Researcher: The target is an AttH domain-containing protein from Leotiomycetes, possibly just one domain of it: MQLRNLALTSALCATTVLASVTNVYPNVIQTGPSNALYVSGASGLDGPKMSPGINATTFDWWYFDAVSTNGNAAVVMVFYLSTDLGFSFVPPLSALSVDIFATFDDGSLVFLPLNNLPYTAGQATVVTDGDGASGNWQGTGFSFEGSPDLSTYKVTVDSPVLAIKGTLELTSRAPAHYPCGPNEAGQRLDVSPNVGWANAMPDADAVADFTVLGRPLKFTGIGYHDKNWGDKPFTTHVSSWYWGHGRLGPYSIVWFDVLGKDGTEYFSSYAAKDGVIVATQCGPGSIKVRPTGKNSQYPPKITSGNPEGLHIDLDLGAEGMLRVNVTAHSVLADAFLYYRASGLLVGGVDGGPQYTGVSVYEEFKLQF

The starting design is a 79-residue minibinder: MSRAERLEKKLQKEFDRVKEKIEELGKDNKEEVMELLLRAIGRLSKMLQSIPRNKEEKKVVKRFIKKYIKLAKEFLEES

Predicted structure:
């Protein structure tokens, strides 16, 4: 059959490139409806999910991170199609923004929001090709490029104005997925009410090579890339949110445990063993994430503080129960309602070997 | 006038506007009031971690976050 003979000609990138979809987003908030996509197609995993564009209450973003093997250094970059009414953590003056967080080996942190720069008044362009996406937030110097098969991503920064230059290169270690299943058509895309999620790179080998405000940020480690979207303000449906990713021995893991404003807990869990999915599911019992140590109130309130770690139980089905303790290591963002950290992992499957590893994780606390 | 003093005046003006809006919405619009307060805190949270904020500006931002939390608690006690 044609596809096996074309395994090498599946690199018919020319044909795929000719069939790619380009979305252009002016820095304009439309007044009409914009609808979120919540069922997957045969391709386009990492493409935009809002149609026809950005309105006052929508959000859509591309999230990239990498953390060094020892957990000390990290970089996080987020590309937004949202106003602060859609997602209150973006600046109010532009629908087109980019964030960069740089955590250096000594634990110092630099955060630069690129949101209201007059030279960015143009547009954002996103090209979807196969399952991958490539984006350019015009004028910011920030762009990303993803392969159609999700095997590689490269994030490039060239901003002389902000004195930031460099690249993050991601090489996939585990297959992409949706909240309740693998990358297939007909999958449900909402991880919780009114919040979509597609995970293009649940675990990657990462090479970071940046200069940030004259200071080098260079490391290798693990990396990650996903996206979220929605057509209603983010804070109206989420009470708290635990998400993270890590590599633990042979396992690539991603956890998602959301408490809705309705009082219902929503789950999404992912594990691959040596690059082969062993769990991808969203029902009760699939995963449980709880804060540990000081400031570990559950459910958390906005005044609860940042927990010292997490405990995660992840049901791997036939593989058994994976139990992981996460200890906070470097702060990657601390914005009162929002905490992101690198975490050191210890754990394994009941009755099996124990491993150590590294992770990135976050907590939203959105309940008074 | 310092940068921190200018920021404080700006944030006080915004706080007063939010407080007036809450009075207009009233106790029967609890969900909308709490979302308004959460969004105000979200905006301030972003300011807290961004560069180039100096130490005194960060103290001002933290003070207003506390003011919004107090306002939320007072509203919840009354409703």
């Amino acid at each position: 059959m044609q596809l096996r003979n074309l395994a090498l000609t599946s690199a018919l990138c020319a044909t795929t490139v000719l069939a790619s979809v380009t979305n252009v987003y002016p820095n304009v908030i439309q007044t009409g409806p914009s609808n979120a996509l919540y069922v997957s197609g045969a391709s386009g995993l990492d493409g935009p999910k809002m149609s026809p564009g950005i309105n006052a209450t929508t959000f859509d973003w591309w999230y990239f991170d990498a953390v060094s093997t020892n957990g000390n250094a990290a970089v996080v970059m987020v590309f937004y199609l949202s106003t602060d009414l859609g997602f209150s953590f973006v600046p109010p003056l532009s629908a087109l923004s980019v964030d960069i967080f740089a955590t250096f080996d000594d634990g110092s942190l630099v955060f630069l929001p690129l949101n209201n720069l007059p030279y960015t008044a143009g547009q954002a362009t996103v090209v979807t090709d196969g399952d991958g996406a490539s984006g350019n937030w015009q004028g910011t110097g920030f762009s990303f490029e993803g392969s159609p098969d999700l095997s590689t991503y490269k994030v490039t920064v060239d901003s002389p104005v902000l004195a930031i230059k460099g690249t993050l290169e991601l090489t996939s270690r585990a297959p992409a997925h949706y909240p309740c299943g693998p990358n297939e058509a007909g999958q449900r895309l909402d991880v919780s009410p009114n919040v979509g999620w597609a995970n293009a790179m649940p675990d990657a080998d990462a090479v970071a090579d940046f200069t940030v405000l004259g200071r080098p940020l260079k490391f290798t480690g693990i990396g990650y890339h996903d996206k979220n979207w929605g057509d209603k303000p983010f804070t109206t449906h989420v009470s708290s949110w635990y998400w993270g990713h890590g590599r633990l021995g042979p396992y690539s893991i991603v956890w998602f445990d959301v408490l809705g404003k309705d009082g219902t807990e929503y789950f999404s869990s992912y594990a691959a063993k040596d690059g082969v999915i062993v769990a991808t599911q969203c029902g009760p019992g699939s995963i449980k994430v709880r804060p540990t140590g000081k400031n570990s109130q559950y459910p958390p309130k906005i005044t609860s503080g940042n927990p010292e770690g997490l405990h995660i139980d992840l049901d791997l089905g036939a593989e058994g129960m994976l139990r992981v303790n996460v200890t906070a290591h470097s702060v990657l963002a601390d914005a009162f309602l929002y905490y992101r950290a690198s975490g050191l992992l210890v754990g394994g499957v009941d009755g099996g070997p124990q491993y150590t590893g590294v992770s990135v994780y976050e907590e939203f606390k959105l309940q008074f | 006038m310092s940068r921190a003093e200018r920021l404080e005046k700006k944030l006080q003006k915004e706080f007063d506007r939010v407080k007036e809006k809450i009075e207009e919405l009233g106790k029967d619009n609890k969900e909308e009031v709490m979302e308004l307060l959460l969004r105000a805190i979200g905006r301030l949270s972003k300011m807290l971690q961004s560069i180039p904020r100096n130490k005194e500006e960060k103290k001002v931002v933290k003070r207003f976050i506390k003011k919004y939390i107090k306002l939320a608690k007072e509203f919840l006690e009354e409703s």

How does it sit?

Modeller: Its second helix lies across the target's Leu85, Phe89, Phe111, Thr235, Ala335 to Leu337, Leu366 and Phe368. Its third meets the target's Ile302, Thr303, Phe336 and Phe368. Every structure and outcome here is a computed view of the interface, with no laboratory measurement behind it.

Researcher: The binder's Ser45, in the second helix, rests against the target's Ala335 and hydrogen-bonds to its backbone. Does arginine in place of Ser45 disrupt association?

Modeller: Yes, predicted association is severely disrupted. No reliable pose emerges, so there are no new contacts to read. A long, charged side chain probably cannot fit so near the target's backbone.

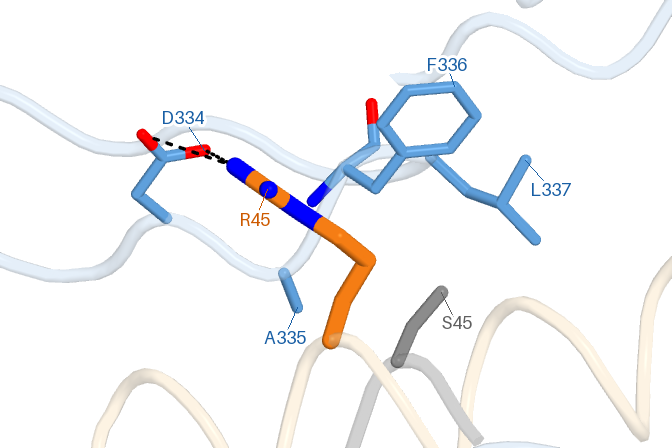
Arginine in place of Ser45 near the target's Asp334 to Leu337, with the old side chain gray, the new one orange and target residues blue. In every panel, a dashed line is a polar contact in that particular model; the discussion ignores those that don't recur across predictions.

Researcher: The binder's Arg53 is in a loop, with no lasting target contact. True or false: histidine in place of Arg53 would boost affinity.

Modeller: True, predicted affinity goes up, and this becomes the parent. Histidine makes no lasting contact either, but the binder's Ser50 gains a backbone-to-backbone hydrogen bond with the target's Asn115. The benefit may come indirectly, from how the loop settles.

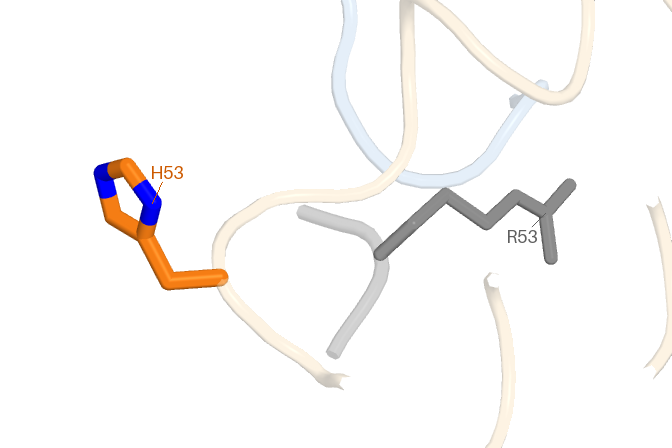
Histidine in place of Arg53, with the earlier binder overlaid on the new pose and no target residue near enough to draw.

Researcher: The next step combines glutamine in place of Glu35, phenylalanine in place of Leu37 and arginine in place of Ile51. In the parent, Glu35 hydrogen-bonds to the target's Thr235, touches Thr236 and forms a salt bridge with Lys261. Leu37 grazes the target's Phe368, and Ile51, in the loop, grazes Asn115. True or false: this variant binds less tightly than the parent.

Modeller: True, it is predicted to bind less tightly. Gln35 still bonds to the target's Thr235, Phe37 leans on Phe368 and Arg51 brushes Phe111. But neutral glutamine cannot keep the salt bridge, and the binder's Ser50 loses its new backbone bond. Either loss could matter, and no single change can be blamed.

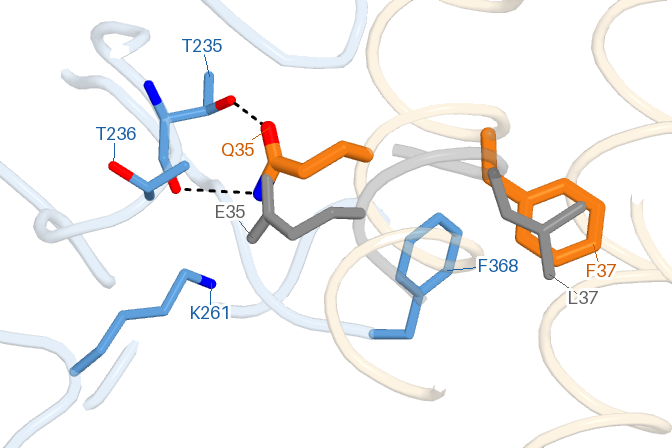
Glutamine in place of Glu35 and phenylalanine in place of Leu37, with the target's Thr235, Thr236, Lys261 and Phe368.

Researcher: The binder's Leu38, in the second helix, nestles among the target's Thr235, Leu337, Leu366 and Phe368. Which direction does affinity move with phenylalanine in place of Leu38?

Modeller: Steeply downward, in the prediction. The ring keeps those partners except Leu337. The binder's Glu35 also loses its salt bridge, and its Ile41 leaves the target's Phe336. The extra bulk seems to push the helix out of position.

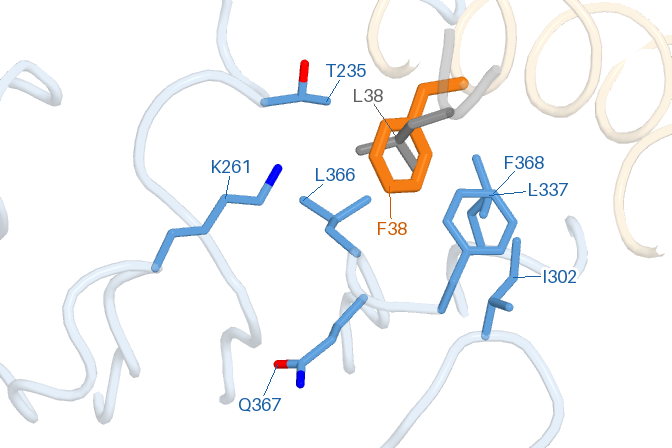
Phenylalanine in place of Leu38, with the target's Thr235, Leu337, Leu366 and Phe368.

Researcher: In that same hydrophobic patch, does isoleucine in place of Leu38 disrupt association?

Modeller: No, modelled association is essentially unaffected, and the parent keeps leucine. Isoleucine also misses the target's Leu337, so that loss alone hardly explains the phenylalanine result. Being leucine's size, it presumably fits without disturbing its neighbours.

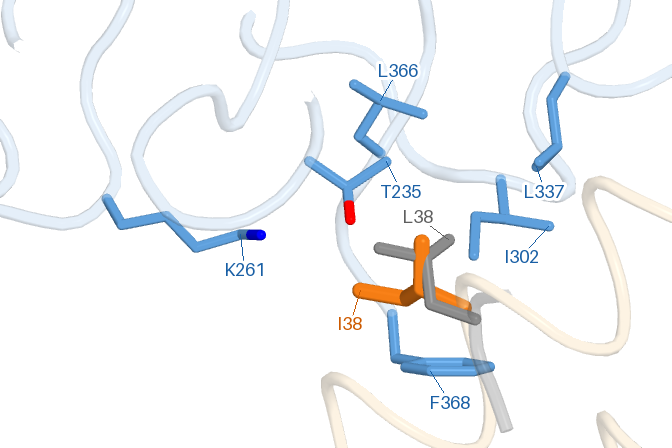
Isoleucine in place of Leu38, with the target's Thr235, Leu337, Leu366 and Phe368.

Researcher: Back to the binder's Ser45, against the target's Ala335. True or false: tryptophan in place of Ser45 would boost affinity.

Modeller: False; predicted affinity drops sharply. Tryptophan touches the target's Asp334, Ala335 and Phe336 and hydrogen-bonds to the backbone there. Yet the binder's Glu35 loses its salt bridge, and its Leu38 loses the target's Leu337. As with arginine, space is the likely problem: a large residue can add local contacts while unseating the rest of the helix.

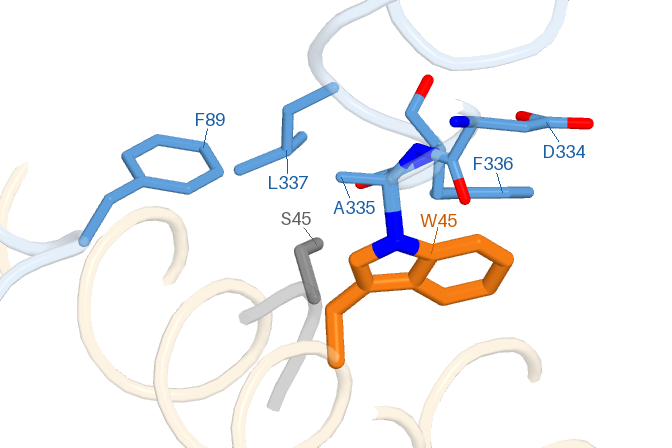
Tryptophan in place of Ser45, with the target's Phe89 and Asp334 to Leu337.

Researcher: The binder's Arg3, in the first helix, hydrogen-bonds to the target's Asn115. True or false: with serine in place of Arg3, binding is less tight than the parent's.

Modeller: False; computed binding is roughly equal, and arginine stays. The short serine makes no steady contact with the target, which suggests that this peripheral bond contributes little.

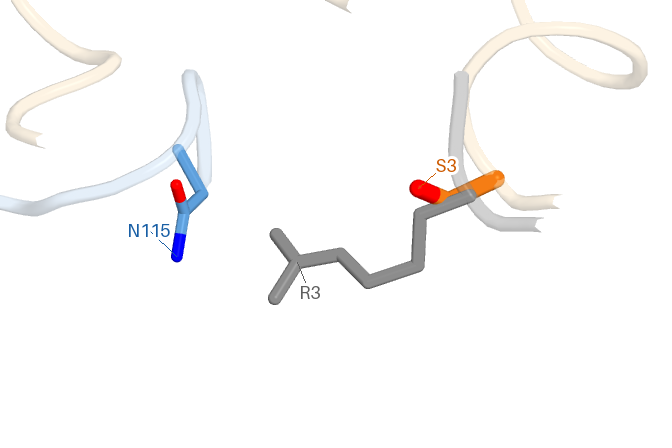
Serine in place of Arg3, with the target's Asn115.

Researcher: The binder's Ile41, in the second helix, sits against the target's Phe336, Leu337 and Phe368. Which way does affinity move with phenylalanine in place of Ile41?

Modeller: It is predicted to fall a long way. The ring keeps those partners and adds the target's Ile302. However, the salt bridge from the binder's Glu35 goes, as do contacts from its Leu38 to the target's Leu337 and its Met47 to Asn116. Losses so far apart suggest that the ring props up the helix.

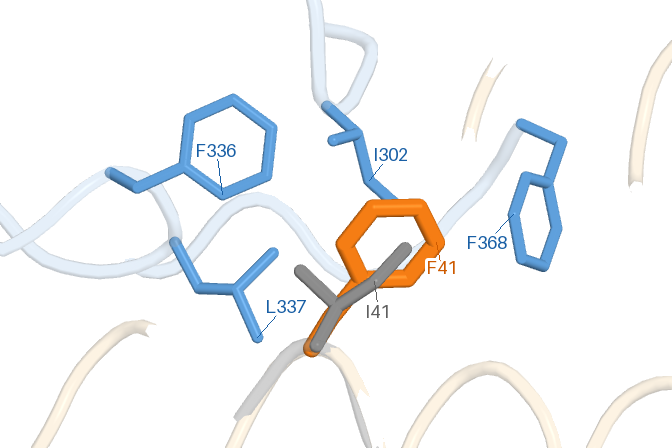
Phenylalanine in place of Ile41, with the target's Ile302, Phe336, Leu337 and Phe368.

Researcher: Now take isoleucine in place of Pro52, leucine in place of Ile65 and leucine in place of Ile69. The binder's Pro52, in the loop, touches the target's Leu114. In the third helix, Ile65 and Ile69 both meet the target's Phe336, and Ile69 also meets Thr303. Does this step disrupt association?

Modeller: Yes, association is expected to weaken. Ile52 and Leu65 hold no steady contact, Leu69 keeps only the target's Phe336, and the binder's Ser50 loses its backbone bond to the target's Asn115. Proline may have braced the loop, or isoleucine's branching may suit this surface better. The step cannot separate those ideas.

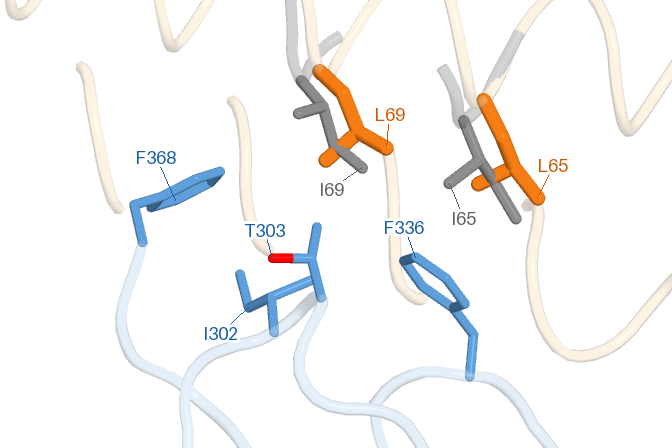
Leucine in place of both Ile65 and Ile69, with the target's Ile302, Thr303, Phe336 and Phe368.

Researcher: Return to the binder's Ile41, against the target's Phe336, Leu337 and Phe368. True or false: valine in place of Ile41 would boost affinity.

Modeller: False; predicted affinity stays about level, so the parent stands. Valine touches the same target residues as phenylalanine did, Ile302 included, while the salt bridge survives. The site apparently tolerates a little less volume far better than more.

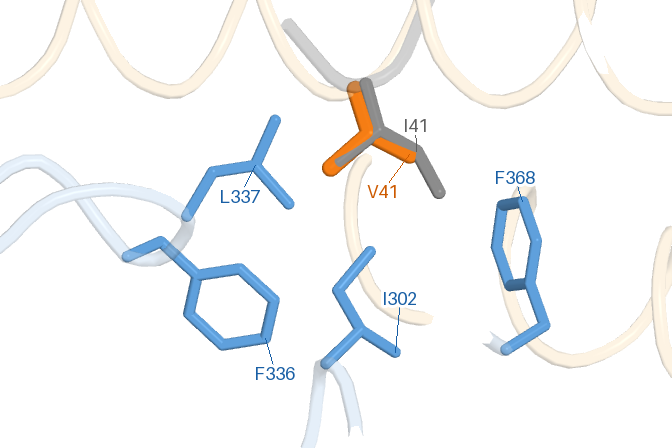
Valine in place of Ile41, with the target's Ile302, Phe336, Leu337 and Phe368.

Researcher: Consider valine in place of Ile22, glycine in place of Ser45 and methionine in place of Lys46. The binder's Ile22, in the first helix, has no lasting target contact. Ser45 bonds to the backbone of the target's Ala335, and neighbouring Lys46 lies on the target's Phe89. True or false: this variant binds less tightly than the parent.

Modeller: False; it is predicted to bind more tightly, and all three changes enter the parent. Val22 still has no steady contact. Gly45 gives up the hydrogen bond and just skims the target's Asp334 to Phe336, while Met46 touches both Phe89 and Phe111. The binder's Gln49 gains contact with the target's Ala333 and a bond to Asp334's backbone. Glycine may ease a tight spot, and uncharged methionine plausibly suits the aromatic rings, but neither is tested alone.

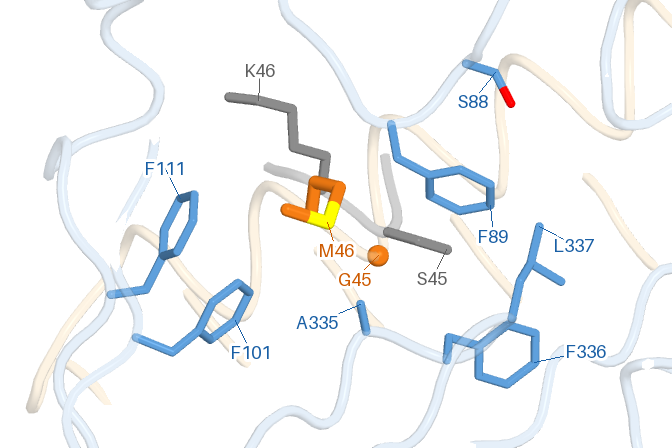
Methionine in place of Lys46 and glycine in place of Ser45, with the target's Phe89, Phe101, Phe111 and Ala335.

Researcher: Which direction does affinity move with phenylalanine in place of Met34, leucine in place of Glu35 and valine in place of Ile65? In the parent, Met34 touches the target's Phe368, Glu35 engages Thr235 and Lys261, and Ile65 touches Phe336.

Modeller: Downward, by the prediction. Phe34 and Val65 keep their partners, but Leu35 can form neither the hydrogen bond nor the salt bridge and touches the target's Pro233 instead. The binder's Arg39 gains a salt bridge with the target's Asp84, while its Ile41 loses Phe336. Removing glutamate is a plausible cause, though the other changes may contribute.

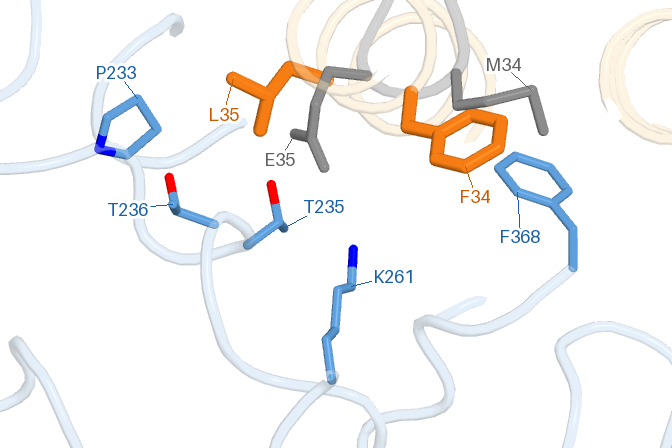
Leucine in place of Glu35 and phenylalanine in place of Met34, with the target's Pro233, Thr235, Lys261 and Phe368.

Researcher: The binder's Arg39, in the second helix, lies against the target's Leu85 and Ser88. Does glutamine in place of Arg39 disrupt association?

Modeller: No, predicted association is much the same, and arginine is retained. Glutamine keeps only the target's Ser88, so neither the charge nor the reach to Leu85 seems essential.

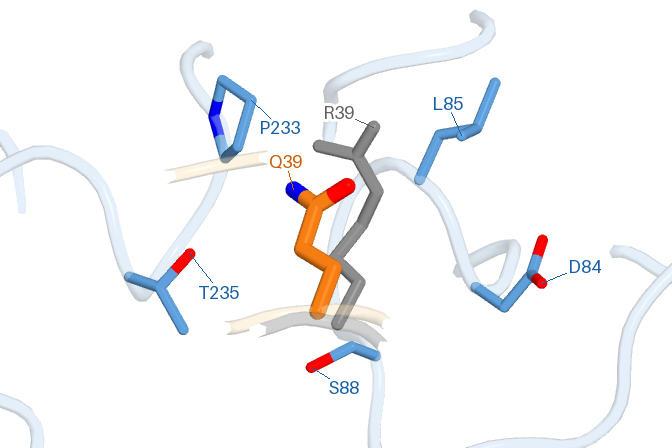
Glutamine in place of Arg39, with the target's Asp84, Leu85 and Ser88.

Researcher: Which design is best overall?

Modeller: The one with valine in place of Ile22, glycine in place of Ser45, methionine in place of Lys46 and histidine in place of Arg53. It is predicted to bind far better than the start, with a confidently modelled interface.

Its sequence is: MSRAERLEKKLQKEFDRVKEKVEELGKDNKEEVMELLLRAIGRLGMMLQSIPHNKEEKKVVKRFIKKYIKLAKEFLEES

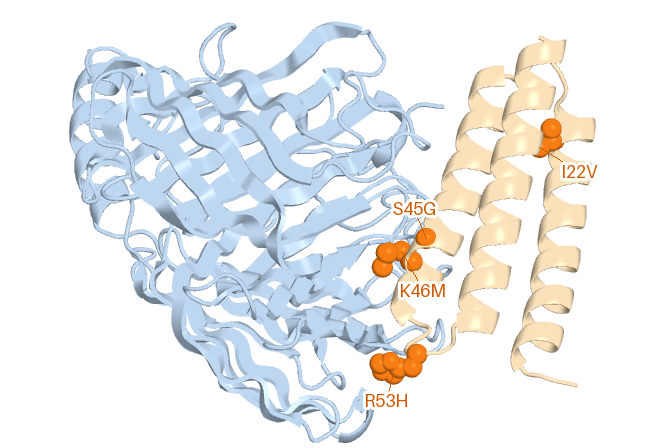
The whole final complex, with the target pale blue, the binder pale orange and side chains that differ from the start as orange spheres.

Researcher: What does this target want from a binder?

Modeller: The predictions favor medium-sized aliphatic side chains against the target's Phe336, Leu337, Leu366 and Phe368: leucine or isoleucine at binder position 38, and isoleucine or valine at 41. They favor a tiny residue at 45, facing the target's Ala335.

On evidence from combined changes, they also favor methionine at 46 against the target's Phe89 and Phe111, glutamate at 35 for Thr235 and Lys261, and isoleucines at 65 and 69 over Phe336. The favored binder loop has Pro52 and His53, with nearby Ser50 bonded to the backbone of the target's Asn115. The binder's arginines at 3 and 39 look replaceable.

Above all, the predictions argue against bulk at binder positions 38, 41 and 45, where larger side chains fare much worse even when they touch more of the target.